# Nanobody variants against a Bacteroidota PRC-barrel protein

This site on a PRC-barrel domain-containing protein from Bacteroidota posed a problem of mixed chemistry. Hydrophobic side chains lay among aspartates, a glutamate and lysines, so a binder had to cover nonpolar surface while accommodating charges of both signs. Every structure and binding effect described here was computed, and none was measured.

Target sequence: MRNRKNELILSGSSINGTVVKTPRDEKIGNIKDTMIETSTGKIAYAVLEVDTGFLNLGSKYFAIPWQALSLDNHQDEVIILDVDKDKLENSPGFDKDNWPSGPQYEFINQVHTYYGFETEKPLI

Starting nanobody: EVQLVESGGGLVQPGRSLTLSCAASGFIGGLAAAGWYRQAPGKQRELVAAILDSRIKYADSVKGRFTISRDNAKNSIYLQMNSLRPEDTALYYCAAYRFVYRETYWGQGTQVTVSS

Folding the sequences together gives this model.
Amino acid sequence: MRNRKNELILSGSSINGTVVKTPRDEKIGNIKDTMIETSTGKIAYAVLEVDTGFLNLGSKYFAIPWQALSLDNHQDEVIILDVDKDKLENSPGFDKDNWPSGPQYEFINQVHTYYGFETEKPLI
Amino acid sequence: EVQLVESGGGLVQPGRSLTLSCAASGFIGGLAAAGWYRQAPGKQRELVAAILDSRIKYADSVKGRFTISRDNAKNSIYLQMNSLRPEDTALYYCAAYRFVYRETYWGQGTQVTVSS
């Protein structure tokens, strides 16, 4: 059966709901959404959804730079996040009632800096 | 190592108030998800209150009497218990959940006894 790796183009709707795992095949959560910077068309960050387990309060959301994500070489429709678990656990997050709003330039820069990626230039 | 230490339990009269504290250590950063459970003699452990970021949930039996709160700077969770009743007598446990690890951590408990 076909096993295509490194697809160059993905539909936006196919990304939502995609399972996110560590390189060790440990499920972390699922992609909830992708946030697009309207001036550039670039993905500013992906929203990772992780359930609350024992609290039964729904999910916690984490903002993940697109550069931190990759496709799994061995499983179709799986995204890999190779990050230290403590780093992710303590990263910028939000819940369904408190999504980042407005232009979000400071939030996006905070998220990228947190993961060690270059900061985007201000919009002109 | 991750540890949760409860304090503030004791013997109190019905109608009085008590504040429980839970200090967390070994957590890098704050506590995003934490709560209080209780277990009375001969009963199963039950949820009393939980907090996730801005969302809070209470057991029906304590709504309006108990208030959970969090101080991220001190890595601490509190339970303010007002209008205490004999049926609130239990061993109270602090619990915390780490999302990425999918693990629950428990303290050893602090006893609350409500009696005349």

Numbering is sequential along each chain and follows no antibody scheme. All mutations were in the binder, and each variant was built on and compared with the baseline, the best design up to that point.

1. L52T in CDR2 and Y97W in CDR3 left the modelled interaction about as strong as before. Leu52 had rested against target Thr52 and Leu57, whereas threonine only grazed Leu57. Trp97 kept the tyrosine's contacts with target Thr52, Gly53 and Phe54 and added Leu55, but binder Asp53 lost its salt bridge to target Lys60. Gains and losses may have cancelled, and the starting design remained the baseline.

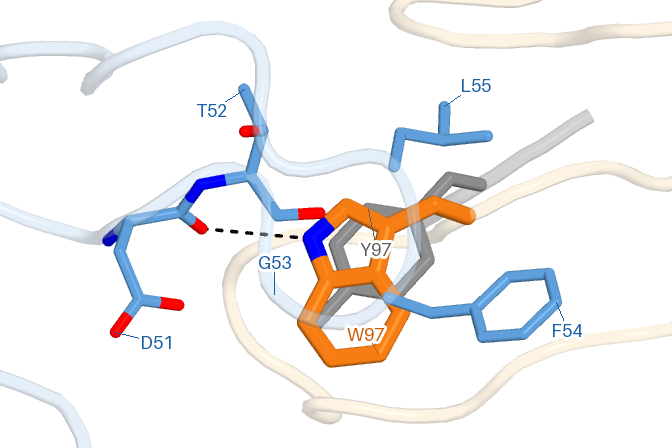
Y97W beside target Asp51 through Leu55, with the old side chain in gray, the new one in orange and target residues in blue. Each close-up shows one of several predicted models, with close polar atoms joined by dashes; the text follows the consensus of the predictions, so the two can differ.

2. F99I in CDR3 strengthened the modelled interaction and was carried forward. Like phenylalanine, isoleucine lay against target Val50, Thr52 and Lys60 and made a backbone hydrogen bond to Glu89. The smaller, branched side chain may have fitted more comfortably, though the unchanged contacts did not explain the gain.

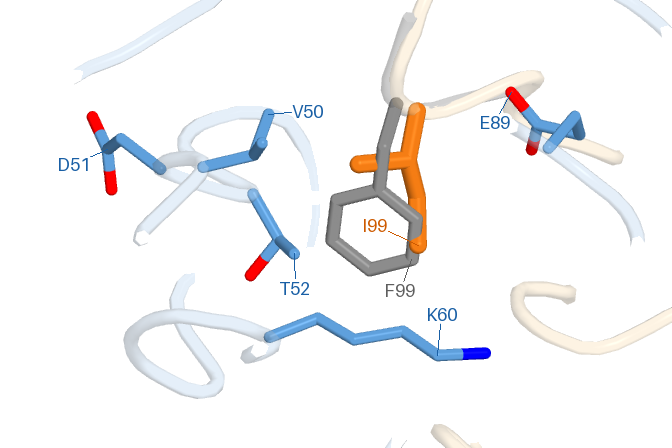
F99I with target Val50, Thr52, Lys60 and Glu89.

3. R102S in CDR3 made no appreciable difference to the modelled interaction and was not kept. In this baseline, Arg102 only brushed target Lys27, Ile28 and Asp51, and serine made no consistent contact. Shortening such a loosely engaged side chain probably cost little.

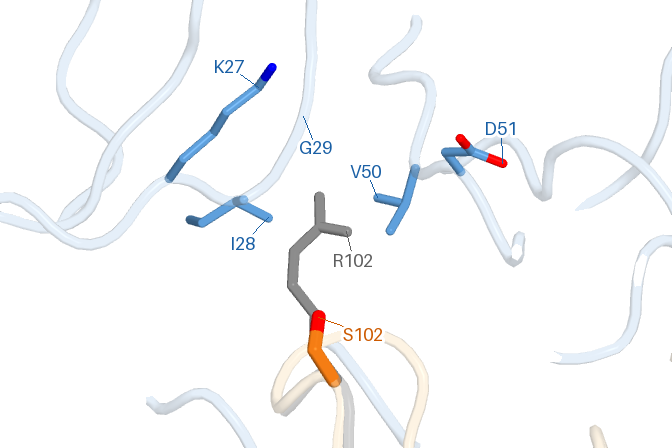
R102S with target Lys27, Ile28 and Asp51.

4. With R55H in CDR2 and T104V in CDR3, the modelled interaction held steady, and the baseline stood. Arg55 had formed hydrogen bonds to the target backbone at Leu57 and Ser59 and a salt bridge with Asp95. Histidine engaged only Asp95, with a hydrogen bond that perhaps offset some of the loss. Val104 lay against target Phe54, as the similarly shaped threonine had.

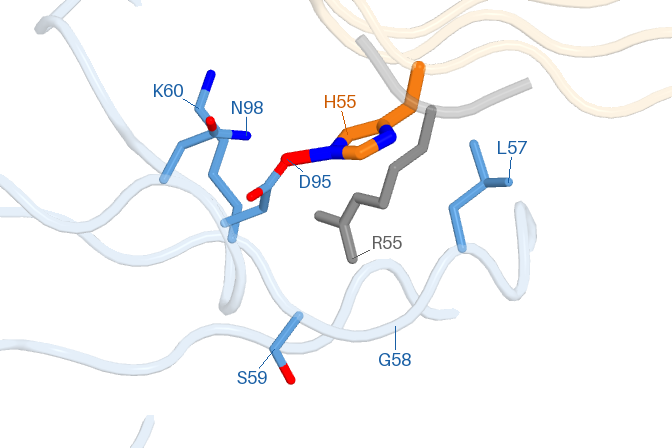
R55H with target Leu57, Ser59 and Asp95.

5. I56N in CDR2 left the modelled interaction essentially unchanged and was set aside. Isoleucine had no regular target partner, and asparagine scarcely reached target Leu57. Neighbouring binder Lys57 gained a hydrogen bond to the backbone of target Asn56, without evident benefit.

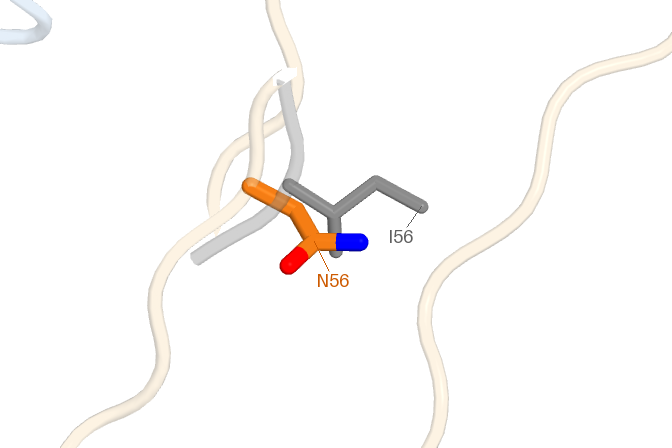
I56N, with no target residue near enough to be drawn.

6. The modelled interaction became stronger with I28T in CDR1 and T104E in CDR3, and both entered the baseline. Binder Ile28 had touched target Asp86 and made a backbone hydrogen bond to Asn90. Threonine instead hydrogen-bonded to Asp86, a suitable partner for a hydroxyl, while binder Gly30 took over the bond to Asn90. Glu104 preserved the contact with target Phe54, whose backbone gained a hydrogen bond from binder Tyr37. The added polar contacts may have helped, but neither mutation was tested alone.

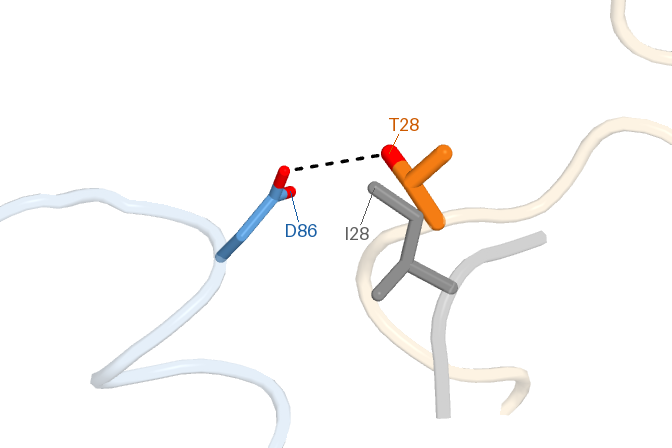
I28T beside target Asp86, with the old binder laid onto the new pose.

7. I99N in CDR3 weakened the modelled interaction and was dropped. Asparagine still reached target Val50 and Glu89 and added a hydrogen bond to the backbone of Asp51, but it gave up isoleucine's packing against Thr52 and Lys60. The salt bridge from binder Asp53 to target Lys60 also disappeared. The new bond apparently could not replace the nonpolar contact.

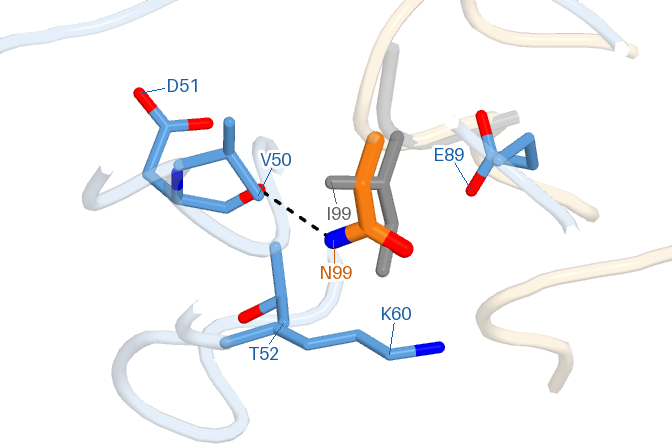
I99N with target Val50, Asp51, Thr52 and Lys60.

8. I99R, at the same position, made the modelled interaction much weaker, so Ile99 stayed. The variant could not be placed reliably on the target, leaving its contacts unknown. A long, positive side chain plausibly suited neither the space by target Val50 nor the charge of Lys60.

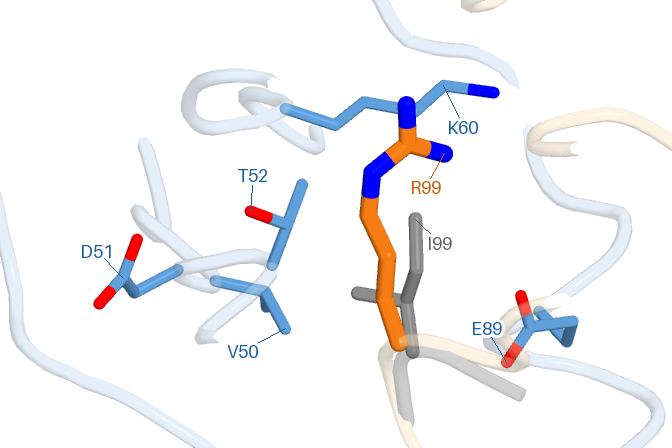
I99R with target Val50, Thr52, Lys60 and Glu89.

9. V100Y in CDR3 sharply weakened the modelled interaction and was discarded. Valine had nestled among target Phe62, Lys85, Leu88 and Glu89. Tyrosine lost Phe62, kept the others, reached target Ile28 and hydrogen-bonded to the backbone of Val83. These contacts did not account for so large a loss, although the ring may have been too bulky for the space.

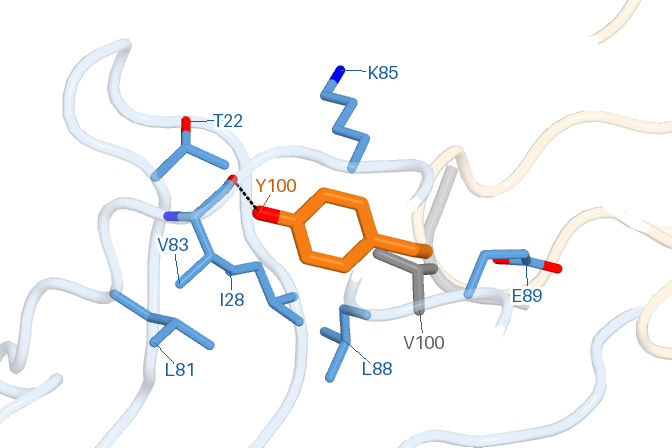
V100Y with target Ile28, Val83, Lys85, Leu88 and Glu89.

10. After A96M in CDR3, the modelled interaction was much the same, and alanine was retained. Both side chains had only marginal contact with target Phe54, so the extra length seemed to add no useful packing. Elsewhere, binder Arg102 gained contact with target Lys27, while binder Arg55 lost its salt bridge to target Asp95.

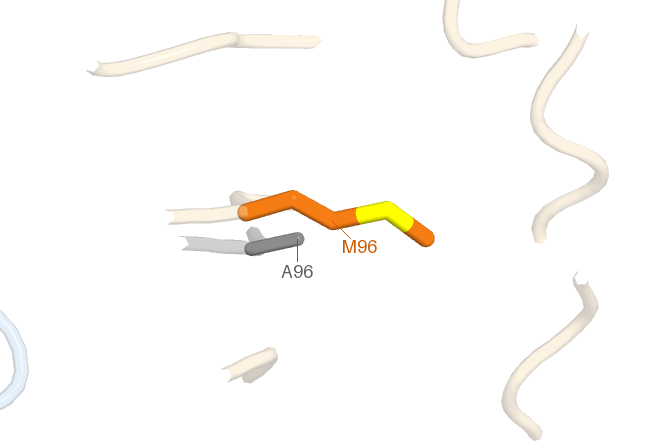
A96M, with no target residue close enough to show.

11. Together, A34L in CDR1, A50S in CDR2 and I99L in CDR3 gave a stronger modelled interaction and became the new baseline. Leu34, like alanine, only skimmed target Leu55. Ser50 kept alanine's packing against target Leu55 and Leu57 and added a hydrogen bond to the Leu55 backbone. Leu99 still met target Thr52 and Lys60 but lost Val50 and the backbone bond to Glu89.

Binder Ala33 and Leu47 also settled against target Leu55, while binder Thr28 and Gly30 lost their hydrogen bonds to the target. Closer enclosure of Leu55 may have outweighed the losses, but no single mutation could be credited.

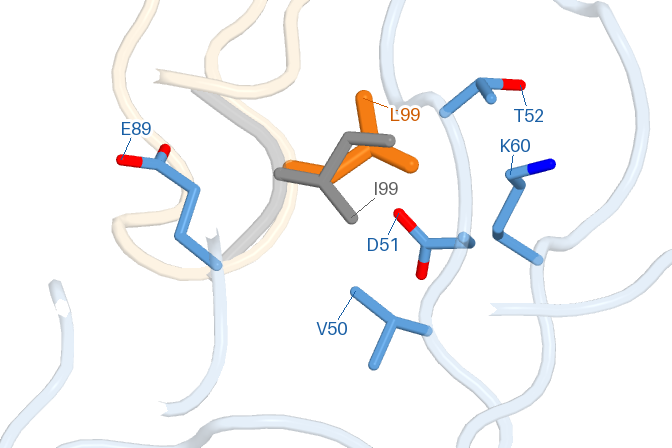
I99L with target Val50, Thr52, Lys60 and Glu89.

12. R102E and Y105V, both in CDR3, weakened the modelled interaction greatly, and neither was kept. In this baseline, Arg102 lay against target Lys27 and Ile28 and formed a salt bridge with Asp51. Glutamate lost the bridge and most of that contact, and Val105 lacked tyrosine's faint contact with target Phe54. Binder Tyr97 and Arg98 also lost their polar links to target Asp51 and Asp86, respectively. Since serine had been tolerated at 102 earlier, repulsion from Asp51 seemed likelier than a strict need for arginine, though Y105V could have contributed.

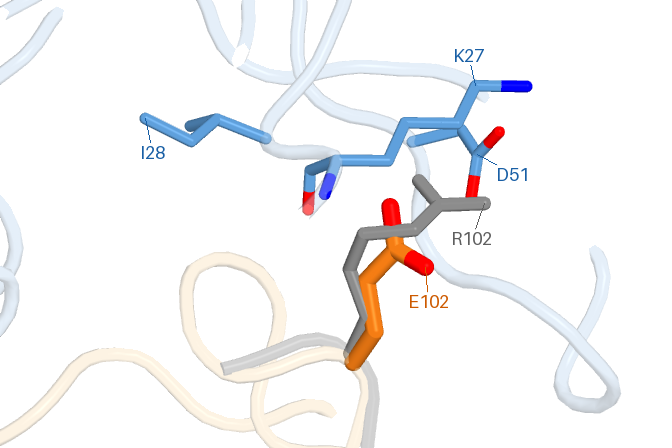
R102E with target Lys27, Ile28 and Asp51.

13. G30R in CDR1 neither strengthened nor weakened the modelled interaction appreciably, and glycine stayed. Arginine leaned on target Glu89, which glycine had hardly reached, but formed no salt bridge. The added contact was perhaps too superficial to matter.

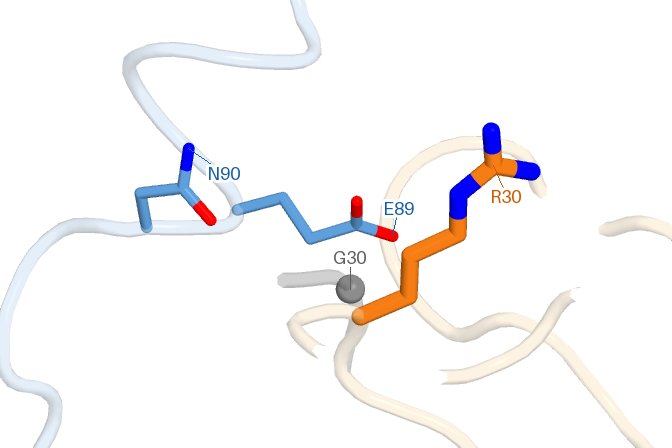
G30R with target Glu89 and Asn90.

14. The modelled interaction remained level with G29L in CDR1, which was not adopted. Glycine had lightly touched target Asn90, and leucine found no stable partner, so its hydrophobic surface apparently went unused.

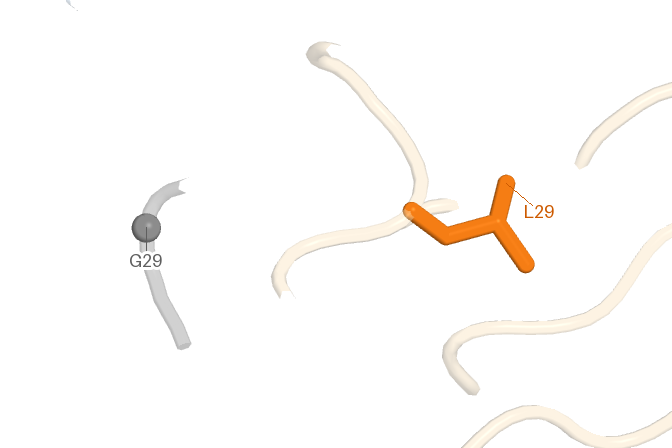
G29L, with the old binder laid onto the new pose and no target residue near enough to be drawn.

15. Combining I56W in CDR2 with Y97R and R102K in CDR3 produced a weaker modelled interaction, so the baseline stood. Trp56, like isoleucine, made only glancing contact with target Leu57. Arg97 replaced tyrosine's hydrogen bond to target Asp51 with a salt bridge and still touched Thr52, Phe54 and Leu55, but no longer Gly53. Lys102 preserved arginine's packing and salt bridge and added a hydrogen bond to the backbone of target Ile28. Binder Tyr37 and Leu99 lost contact with target Leu55 and Thr52, respectively. Looser packing along this target loop may have been responsible, but the mutations' effects could not be separated.

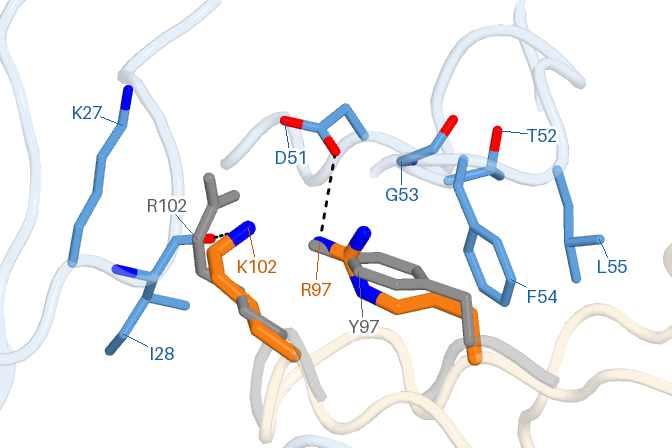
Y97R and R102K with target Lys27, Ile28 and Asp51 through Leu55.

16. L31P in CDR1 and R102F in CDR3 left the modelled interaction far weaker and were not carried forward. Leu31 had rested on target Glu89 and Arg102 had paired with target Asp51, but the variant yielded no dependable binding geometry for comparison. Proline may have distorted CDR1, or phenylalanine may have suited its charged surroundings poorly.

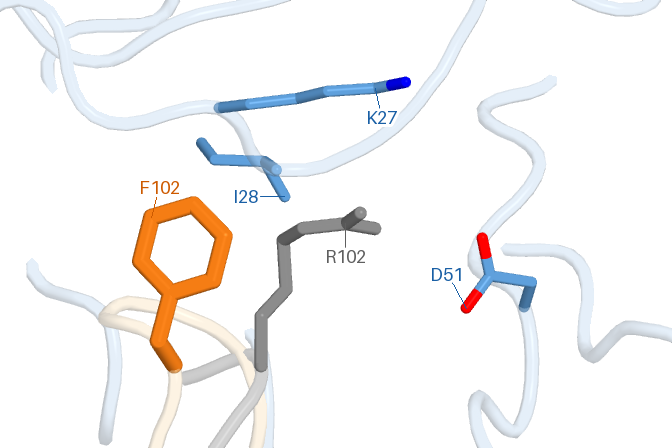
R102F beside target Lys27, Ile28 and Asp51, with the variant laid onto the earlier design's pose.

The best design overall was variant 11, which differed from the start by I28T, A34L, A50S, F99L and T104E. Its modelled interaction was far stronger than the starting nanobody's, and its interface was predicted with confidence.

Final sequence: EVQLVESGGGLVQPGRSLTLSCAASGFTGGLAALGWYRQAPGKQRELVASILDSRIKYADSVKGRFTISRDNAKNSIYLQMNSLRPEDTALYYCAAYRLVYREEYWGQGTQVTVSS

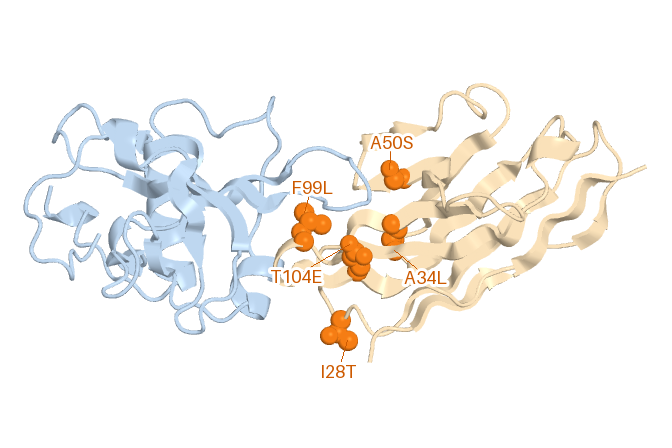
The whole final complex, with the target in pale blue, the binder in pale orange and side chains that differ from the start as orange spheres.

The predictions favored a binder that enclosed the target's hydrophobic loop. Binder Tyr37, Ala95, Tyr97, Glu104 and Trp106 surrounded target Phe54, while binder Ala33, Leu47 and a small, hydrogen-bonding Ser50 met target Leu55. In CDR3, they favored an aliphatic isoleucine or leucine at 99 and a compact valine at 100.

Charge pairs completed the predicted interface: binder Asp53 with target Lys60, and binder Arg55, Arg98 and Arg102 with target Asp95, Asp86/Glu89 and Asp51, respectively. Positions 55 and 102 nevertheless tolerated some substitution, and extra bulk at binder positions 29, 30 and 96 brought no predicted gain. The predictions disfavored asparagine or arginine at 99 and tyrosine at 100. Less certainly, because they were tested only in combinations, they also argued against proline at 31, arginine at 97 and glutamate or phenylalanine at 102.